Side-chain swaps in a minibinder against a phage tail assembly chaperone

Our target was the phage tail assembly chaperone protein from Hyphomicrobiales.

Target sequence: MSNKFGSLVADVAKPFRVELIDPTTEDVIRDKAGRAAYIDVWAADSDQARQYGKQKRKELNLRIKQSRNGKVEPDDAFEANIAMCAVITADWYLVDRLSREPIDVPCTPENAADLYSPSGMSWIFVQVWSEANNAANFLQKPPTTSPATPKLSSDLLPK

Starting binder sequence: GESIRYRIRWPKTGKWIEFRVRAKSATWKNILMRADVAMRRQGYSEEEIRDFFGSLFEDASNFEEYLEEVED

Modelled complex:
């Protein structure tokens, strides 16, 4: 279905594949066959993310109505971001960094939350969440007539 | 290999977190991941690390305003 703004509109139904970087080597984590470990993620402003955000606002409003003084402590921002990240995690291929064997855990919101939440696991979370918040990852890429030169995701990095 | 020295300004405290990234892997996701590793090695608590990233991601549209390359 075409839309009236054409390629300016993000394809938010398409997840972005985040290839996971090993914190000790700074290389992509790969299995024995060379296949990259990855997490597929919908955009942080996707319909999935928006629906979750709407539900959380409804829950907060209900908690406020049920409190005696109208005061409810808000969720921690980091915890809220992890919960959102779990909801927008569409699929994955996980690989043990040391054995290089696949980790056969199904991709579910509960398992994604278990992956991102524990103390010391922010190194995976920050990789996935940063890419989910990069709107360029979810736009249609222009056609190319030559191989793209790999570039830092950050034209934003200073020289 | 070559490495690049970076620092990221912690929004709520104004402190700078410094770390190194391999030049060939200097992408945003790797930079942020290396910041996490560096904070743990520098003795920051889990609560501090969570505040750093939580506040940084609240301003996510302007990550580059918080990132600087540091000369050796």
């Amino acid at each position: 279905m075409s839309n009236k703004f054409g390629s300016l509109v993000a394809d938010v139904a398409k997840p972005f594949r985040v290839e996971l970087i090993d914190p000790t080597t700074e290389d992509v984590i790969r299995d024995k066959a060379g296949r990259a470990a990855y997490i597929d993620v919908w955009a942080a402003d996707s319909d999935q993310a928006r629906q979750y955000g709407k539900q959380k606002r409804k829950e907060l409003n209900l908690r406020i109505k049920q409190s005696r003084n109208g005061k409810v402590e808000p969720d921690d921002a980091f915890e809220a971001n992890i919960a959102m990240c779990a909801v927008i995690t569409a699929d994955w291929y996980l690989v043990d960094r040391l054995s290089r064997e696949p980790i056969d855990v199904p991709c579910t919101p509960e398992n994604a939350a278990d992956l991102y939440s524990p103390s010391g696991m922010s190194w995976i979370f920050v990789q996935v969440w940063s890419e989910a918040n990069n709107a360029a990852n979810f736009l249609q890429k222009p056609p190319t007539t030559s191989p793209a030169t790999p570039k830092l995701s950050s034209d934003l990095l200073p020289k | 290999g070559e490495s690049i020295r970076y620092r990221i300004r912690w929004p709520k405290t104004g402190k700078w977190i410094e770390f190194r990234v391999r030049a060939k892997s200097a992408t945003w996701k790797n930079i942020l991941m290396r910041a996490d590793v560096a904070m743990r090695r520098q003795g920051y608590s889990e609560e501090e690390i969570r505040d750093f990233f939580g506040s940084l991601f609240e301003d996510a549209s302007n990550f580059e305003e918080y990132l600087e390359e540091v000369e050796d």

Every structure and every effect on binding described here was computed, and none was measured.

1. The predicted consequence of E58G was weakened binding. Glu58, in the binder's second helix, had only grazed the target's Ala77, and with glycine there the binder could not be placed reliably. So faint a contact explained little, but glycine tends to destabilize helices, and that may have been the cost. The starting design remained the incumbent.

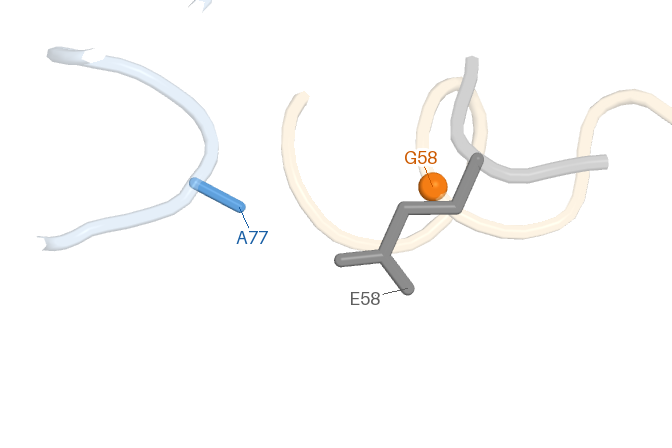
E58G beside the target's Ala77, with the old side chain in gray, the new one in orange and the target in blue. Here and below, any dashes link polar atoms that lie close in one sampled model; the text follows the consensus of the predictions, so the two can differ.

2. Next came I49Y, a large predicted improvement on the incumbent. Ile49, also in the second helix, had scarcely reached the target's Ser122, whereas tyrosine packed against the target's Phe78 and Ser122 and hydrogen-bonded to that serine. A longer, aromatic side chain with a polar tip probably suited these mixed neighbours. Among other adjustments, the binder's Arg50 gained a salt bridge to the target's Asp76, while its Leu32 eased away from the target's Val126. This variant became the incumbent.

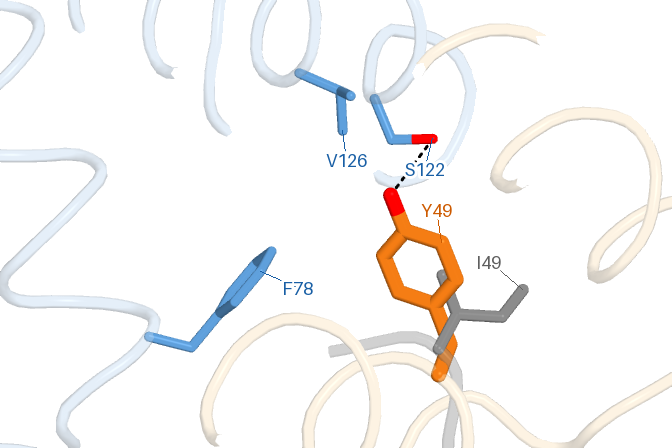
I49Y with the target's Phe78, Ser122 and Val126.

3. For L32D, predicted binding to the target was much lower. Leu32, in the binder's first helix, had made only light contact with the target's Val126 and Ser130, yet aspartate left no dependable model of the complex. A likely reason was the cost of putting a charge next to a nonpolar valine, where water may have been scarce.

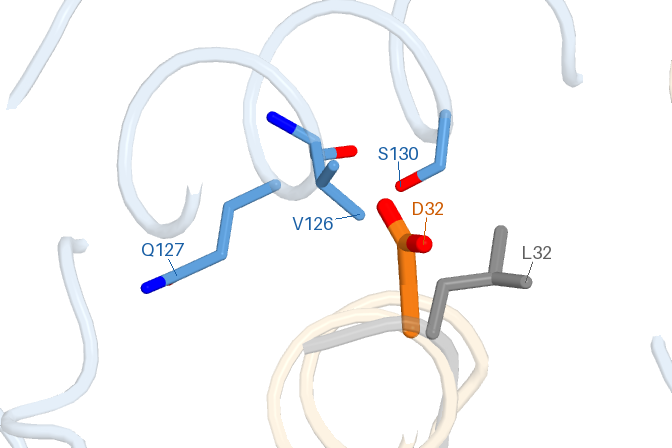
L32D laid onto the earlier design's pose, with the target's Val126, Gln127 and Ser130.

4. In the F63L variant, modelled recognition of the target was improved over the incumbent. Position 63 lay in a binder loop, and neither phenylalanine nor leucine kept up a contact with the target, so the interface did not explain the gain. Perhaps the smaller side chain sat more comfortably within the binder itself. The swap was carried forward alongside I49Y.

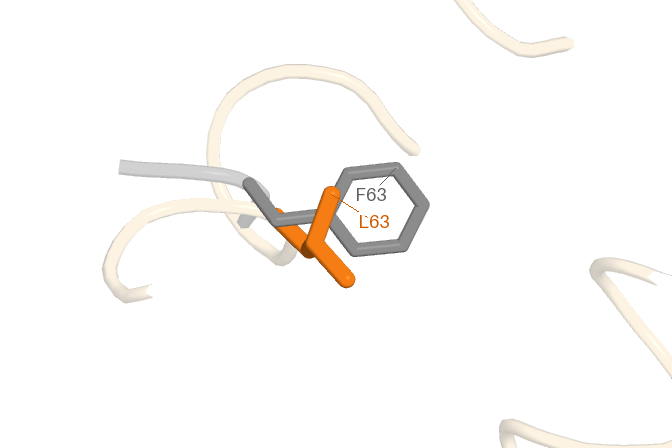
F63L, with no target residue close enough to be drawn.

5. On A60L, the computed call was much worse. Ala60, in a binder loop, had brushed the target's Asn133, and leucine packed against it more fully. Elsewhere, the binder's Phe57 picked up the target's Phe125, but its Ser25, Asp36 and Arg40 lost their hydrogen bonds to the target's backbone. The added bulk may have nudged the binder out of alignment, and alanine stayed.

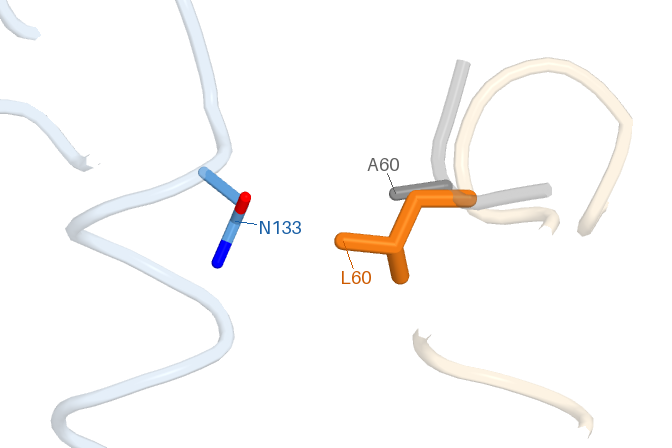
A60L beside the target's Asn133.

6. Following K24E/K29R, the complex was predicted to be far less stable. The binder's loop residue Lys24 had formed a salt bridge with the target's Asp27. Lys29, in its first helix, had hydrogen-bonded to the backbone of the target's Glu19 and lain against Ile21, Gln127 and Glu131. The variant had no convincing bound position. Glutamate may have repelled Asp27, or arginine's broad tip may have fitted poorly, but because the swaps came together we could not assign the blame. Neither was kept.

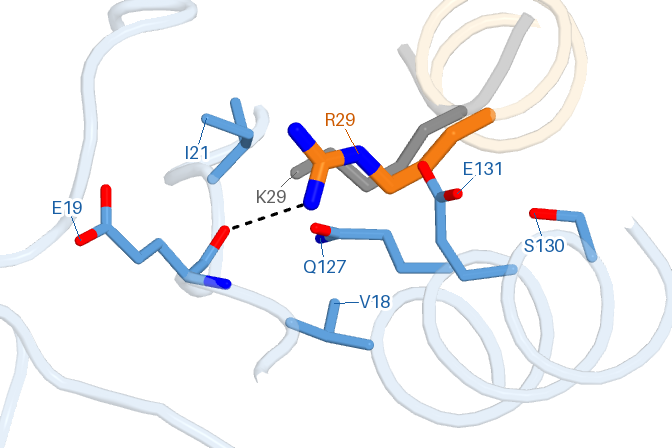
K29R among the target's Glu19, Ile21, Gln127 and Glu131.

7. The consequence of M33W was greatly weakened binding in the prediction. From the binder's first helix, Met33 had nestled among the target's Ile21, Pro23, Trp123 and Gln127. With tryptophan, the binder's placement became uncertain. Methionine can bend to follow a largely nonpolar hollow like this one, and a big, rigid ring presumably could not.

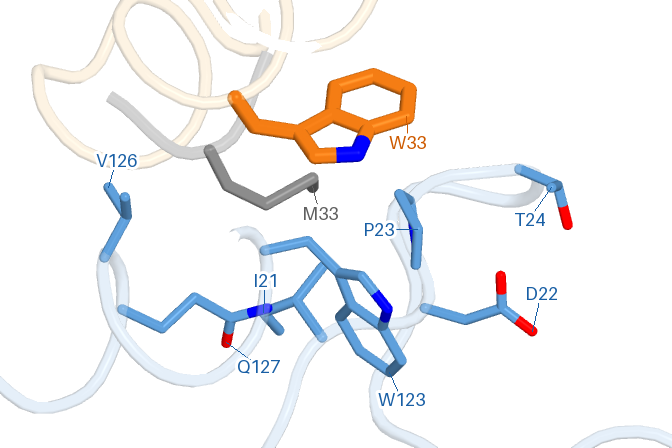
M33W among the target's Ile21, Pro23, Trp123 and Gln127.

8. Next came E64D, with essentially no predicted change from the incumbent. Neither acid held a lasting contact with the target from this binder loop. Shortening the side chain while keeping its charge apparently disturbed little, and the incumbent kept Glu64.

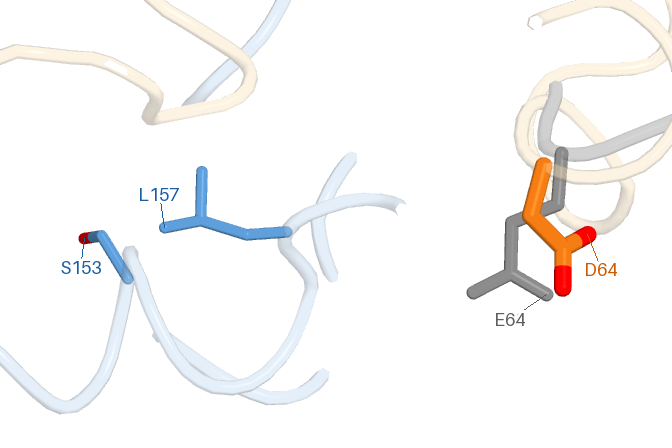
E64D with the target's Ser153 and Leu157.

9. For R40I, computed binding was far lower. Arg40, in the binder's first helix, had rested against the target's Ser119 and hydrogen-bonded to its backbone, as well as to the target's Ser122. The isoleucine variant gave no trustworthy bound structure. Isoleucine has neither arginine's reach nor its hydrogen-bond donors, which probably left this polar target loop without a partner.

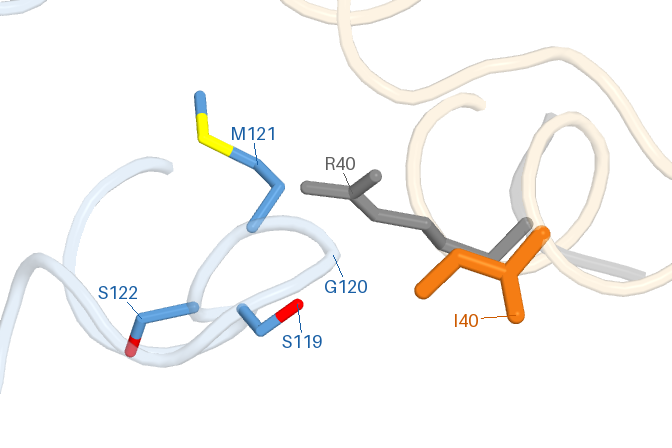
R40I with the target's Ser119, Gly120, Met121 and Ser122.

10. In the L67W variant, predicted recognition of the target was much poorer than in the incumbent. Position 67, in the binder's third strand, had no persistent target contact with either side chain. The binder's Trp28 even gained packing against the target's Asn134, so the contacts did not account for the decline. One possibility was that tryptophan crowded the binder's own fold.

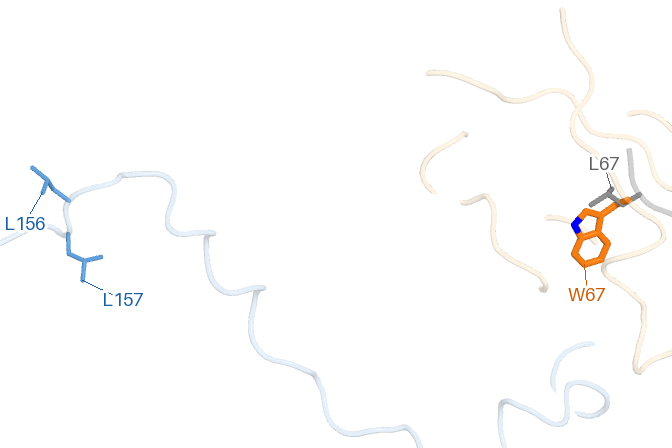
L67W with the target's Leu156 and Leu157.

11. On M33I, the computed call was far worse. Where the binder's Met33 had fitted against the target's Ile21, Pro23, Trp123 and Gln127, isoleucine left the arrangement of the complex in doubt. Isoleucine is nonpolar and about the size of methionine, but it branches near the backbone. Taken with the tryptophan result, this suggested that the hollow needed a slender, flexible chain, and that hydrophobicity alone was not enough.

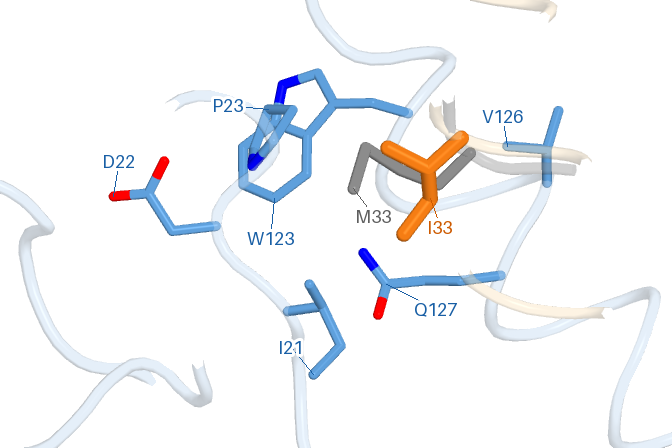
M33I among the target's Ile21, Pro23, Trp123 and Gln127.

12. Following F57K, the modelled complex was much less stable. Phe57, in the binder's second helix, had leaned on the target's helical residues Trp129 and Ser130, and the lysine variant could not be positioned with any certainty. The swap probably gave up favorable packing against the tryptophan and brought a charge to a place that suited a ring. The incumbent still carried only I49Y/F63L.

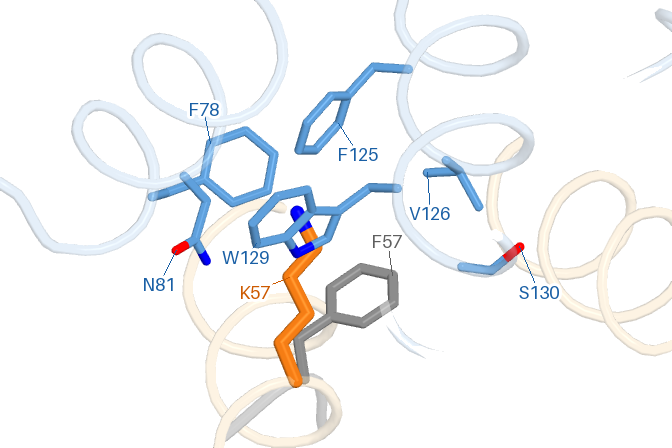
F57K laid onto the earlier design's pose, near the target's Val126, Trp129 and Ser130.

13. The predicted consequence of N30H/D36V was strengthened binding. Both swaps lay in the binder's first helix. His30 kept the hydrogen bond that asparagine had made to the target's Glu26 and added packing against Glu26 and Ile21. Val36 gave up aspartate's hydrogen bonds to the target's Ser122 and the backbone of Trp123, stayed against Trp123 and Val126, and reached Met121. The binder shifted, bringing its Leu32 back onto the target's Val126 and moving its Arg40 from the target's Ser119 toward Gly120 and Met121. Better nonpolar packing plausibly outweighed the lost bonds, though neither swap could be credited alone. Both entered the new incumbent.

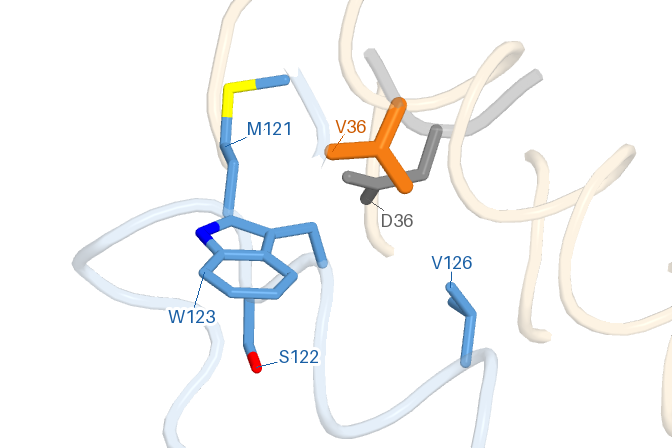
D36V with the target's Met121, Ser122, Trp123 and Val126.

14. Next came Y49I, a large predicted regression from the incumbent. By now the binder's Tyr49 lay against the target's Phe78, Pro118 and Met121 and hydrogen-bonded to the backbone of Ser122. Isoleucine merely skimmed that serine. The binder shifted, its Val36 and Arg40 lost touch with the target's Met121, and Arg40 lost its bond to the Gly120 backbone. This reversal suggested that tyrosine also helped to seat its neighbours, and it stayed.

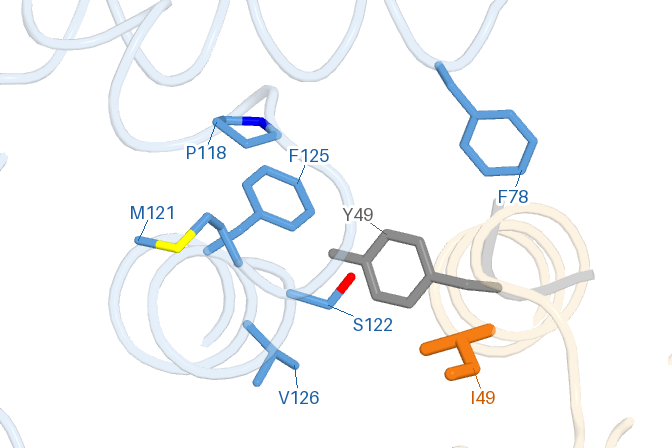
Y49I with the target's Phe78, Pro118, Met121 and Ser122.

15. For L67A, predicted binding was about steady. Like leucine, alanine made no consistent target contact from the third strand, although the binder's Trp28 gained packing against the target's Pro158. Set beside L67W, this implied that the position tolerated losing bulk much better than gaining it. The incumbent kept Leu67.

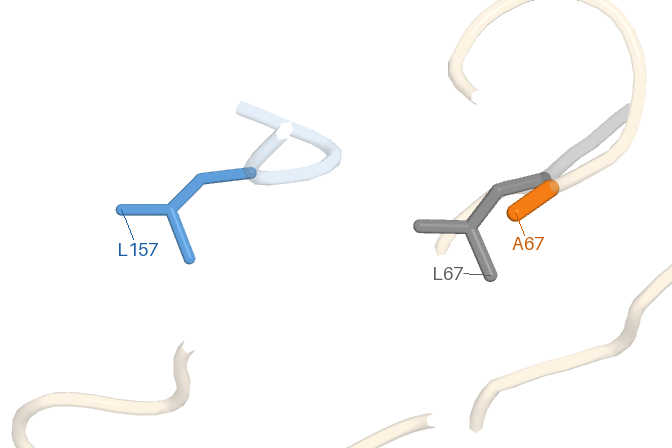
L67A beside the target's Leu157.

16. In the V21Q variant, computed recognition of the target was far poorer than in the incumbent. Val21, in the binder's second strand, had only just touched the target's Glu26, and glutamine left no well-defined complex. That slight contact hardly explained such a loss. Valine favors strands, so a polar replacement may have unsettled this one, along with the adjoining Arg22, which held the target's Glu26.

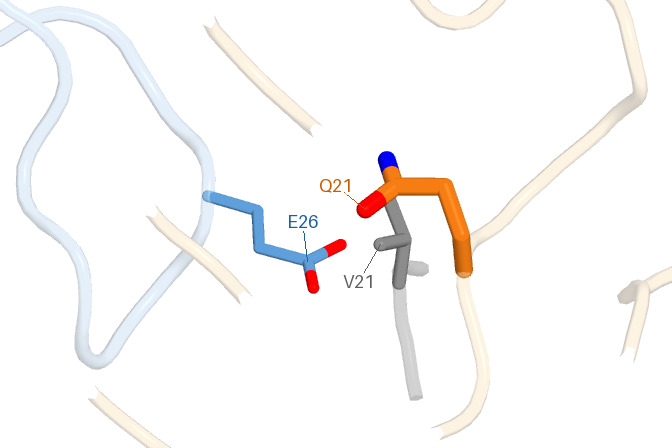
V21Q beside the target's Glu26.

The best design overall was therefore variant 13, carrying N30H/D36V/I49Y/F63L. It was predicted to bind far better than the starting design, and its interface was modelled with confidence.

Final binder sequence: GESIRYRIRWPKTGKWIEFRVRAKSATWKHILMRAVVAMRRQGYSEEEYRDFFGSLFEDASNLEEYLEEVED

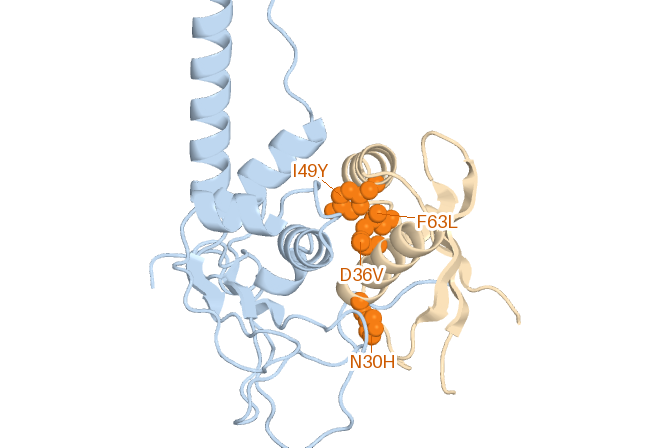
The whole final complex, with the target in pale blue, the binder in pale orange and the side chains changed by N30H/D36V/I49Y/F63L as orange spheres.

So what did this target want from a binder? The predictions favored a largely nonpolar face built from the binder's first two helices. The clearest preference was for tyrosine at 49, with its ring against the target's Phe78, Pro118 and Met121 and a hydrogen bond to Ser122. They also favored flexible methionine at 33 among the target's Ile21, Pro23 and Trp123, aromatic phenylalanine at 57 against its Trp129, and nonpolar leucine at 32 against its Val126. The binder's His30 and Val36 were favored as a pair, and its Leu63 helped without any lasting target contact.

Around that face, the predictions favored long polar side chains, notably the binder's Arg40 reaching the target's backbone at Gly120. In the final model, the binder's Arg22 and Arg34 held the target's Glu26, its Arg50 paired with the target's Asp76 and Glu79, and its Lys29 bonded to the backbone of the target's Glu19, although none of these was swapped on its own.

The changes to avoid, as far as the predictions went, were aspartate at binder position 32, lysine at 57, a branched or bulky residue at 33, isoleucine at 40 or 49, and the K24E/K29R pair. Positions with little target contact needed care too, since glycine at 58, glutamine at 21 and extra bulk at 60 or 67 all lowered predicted binding.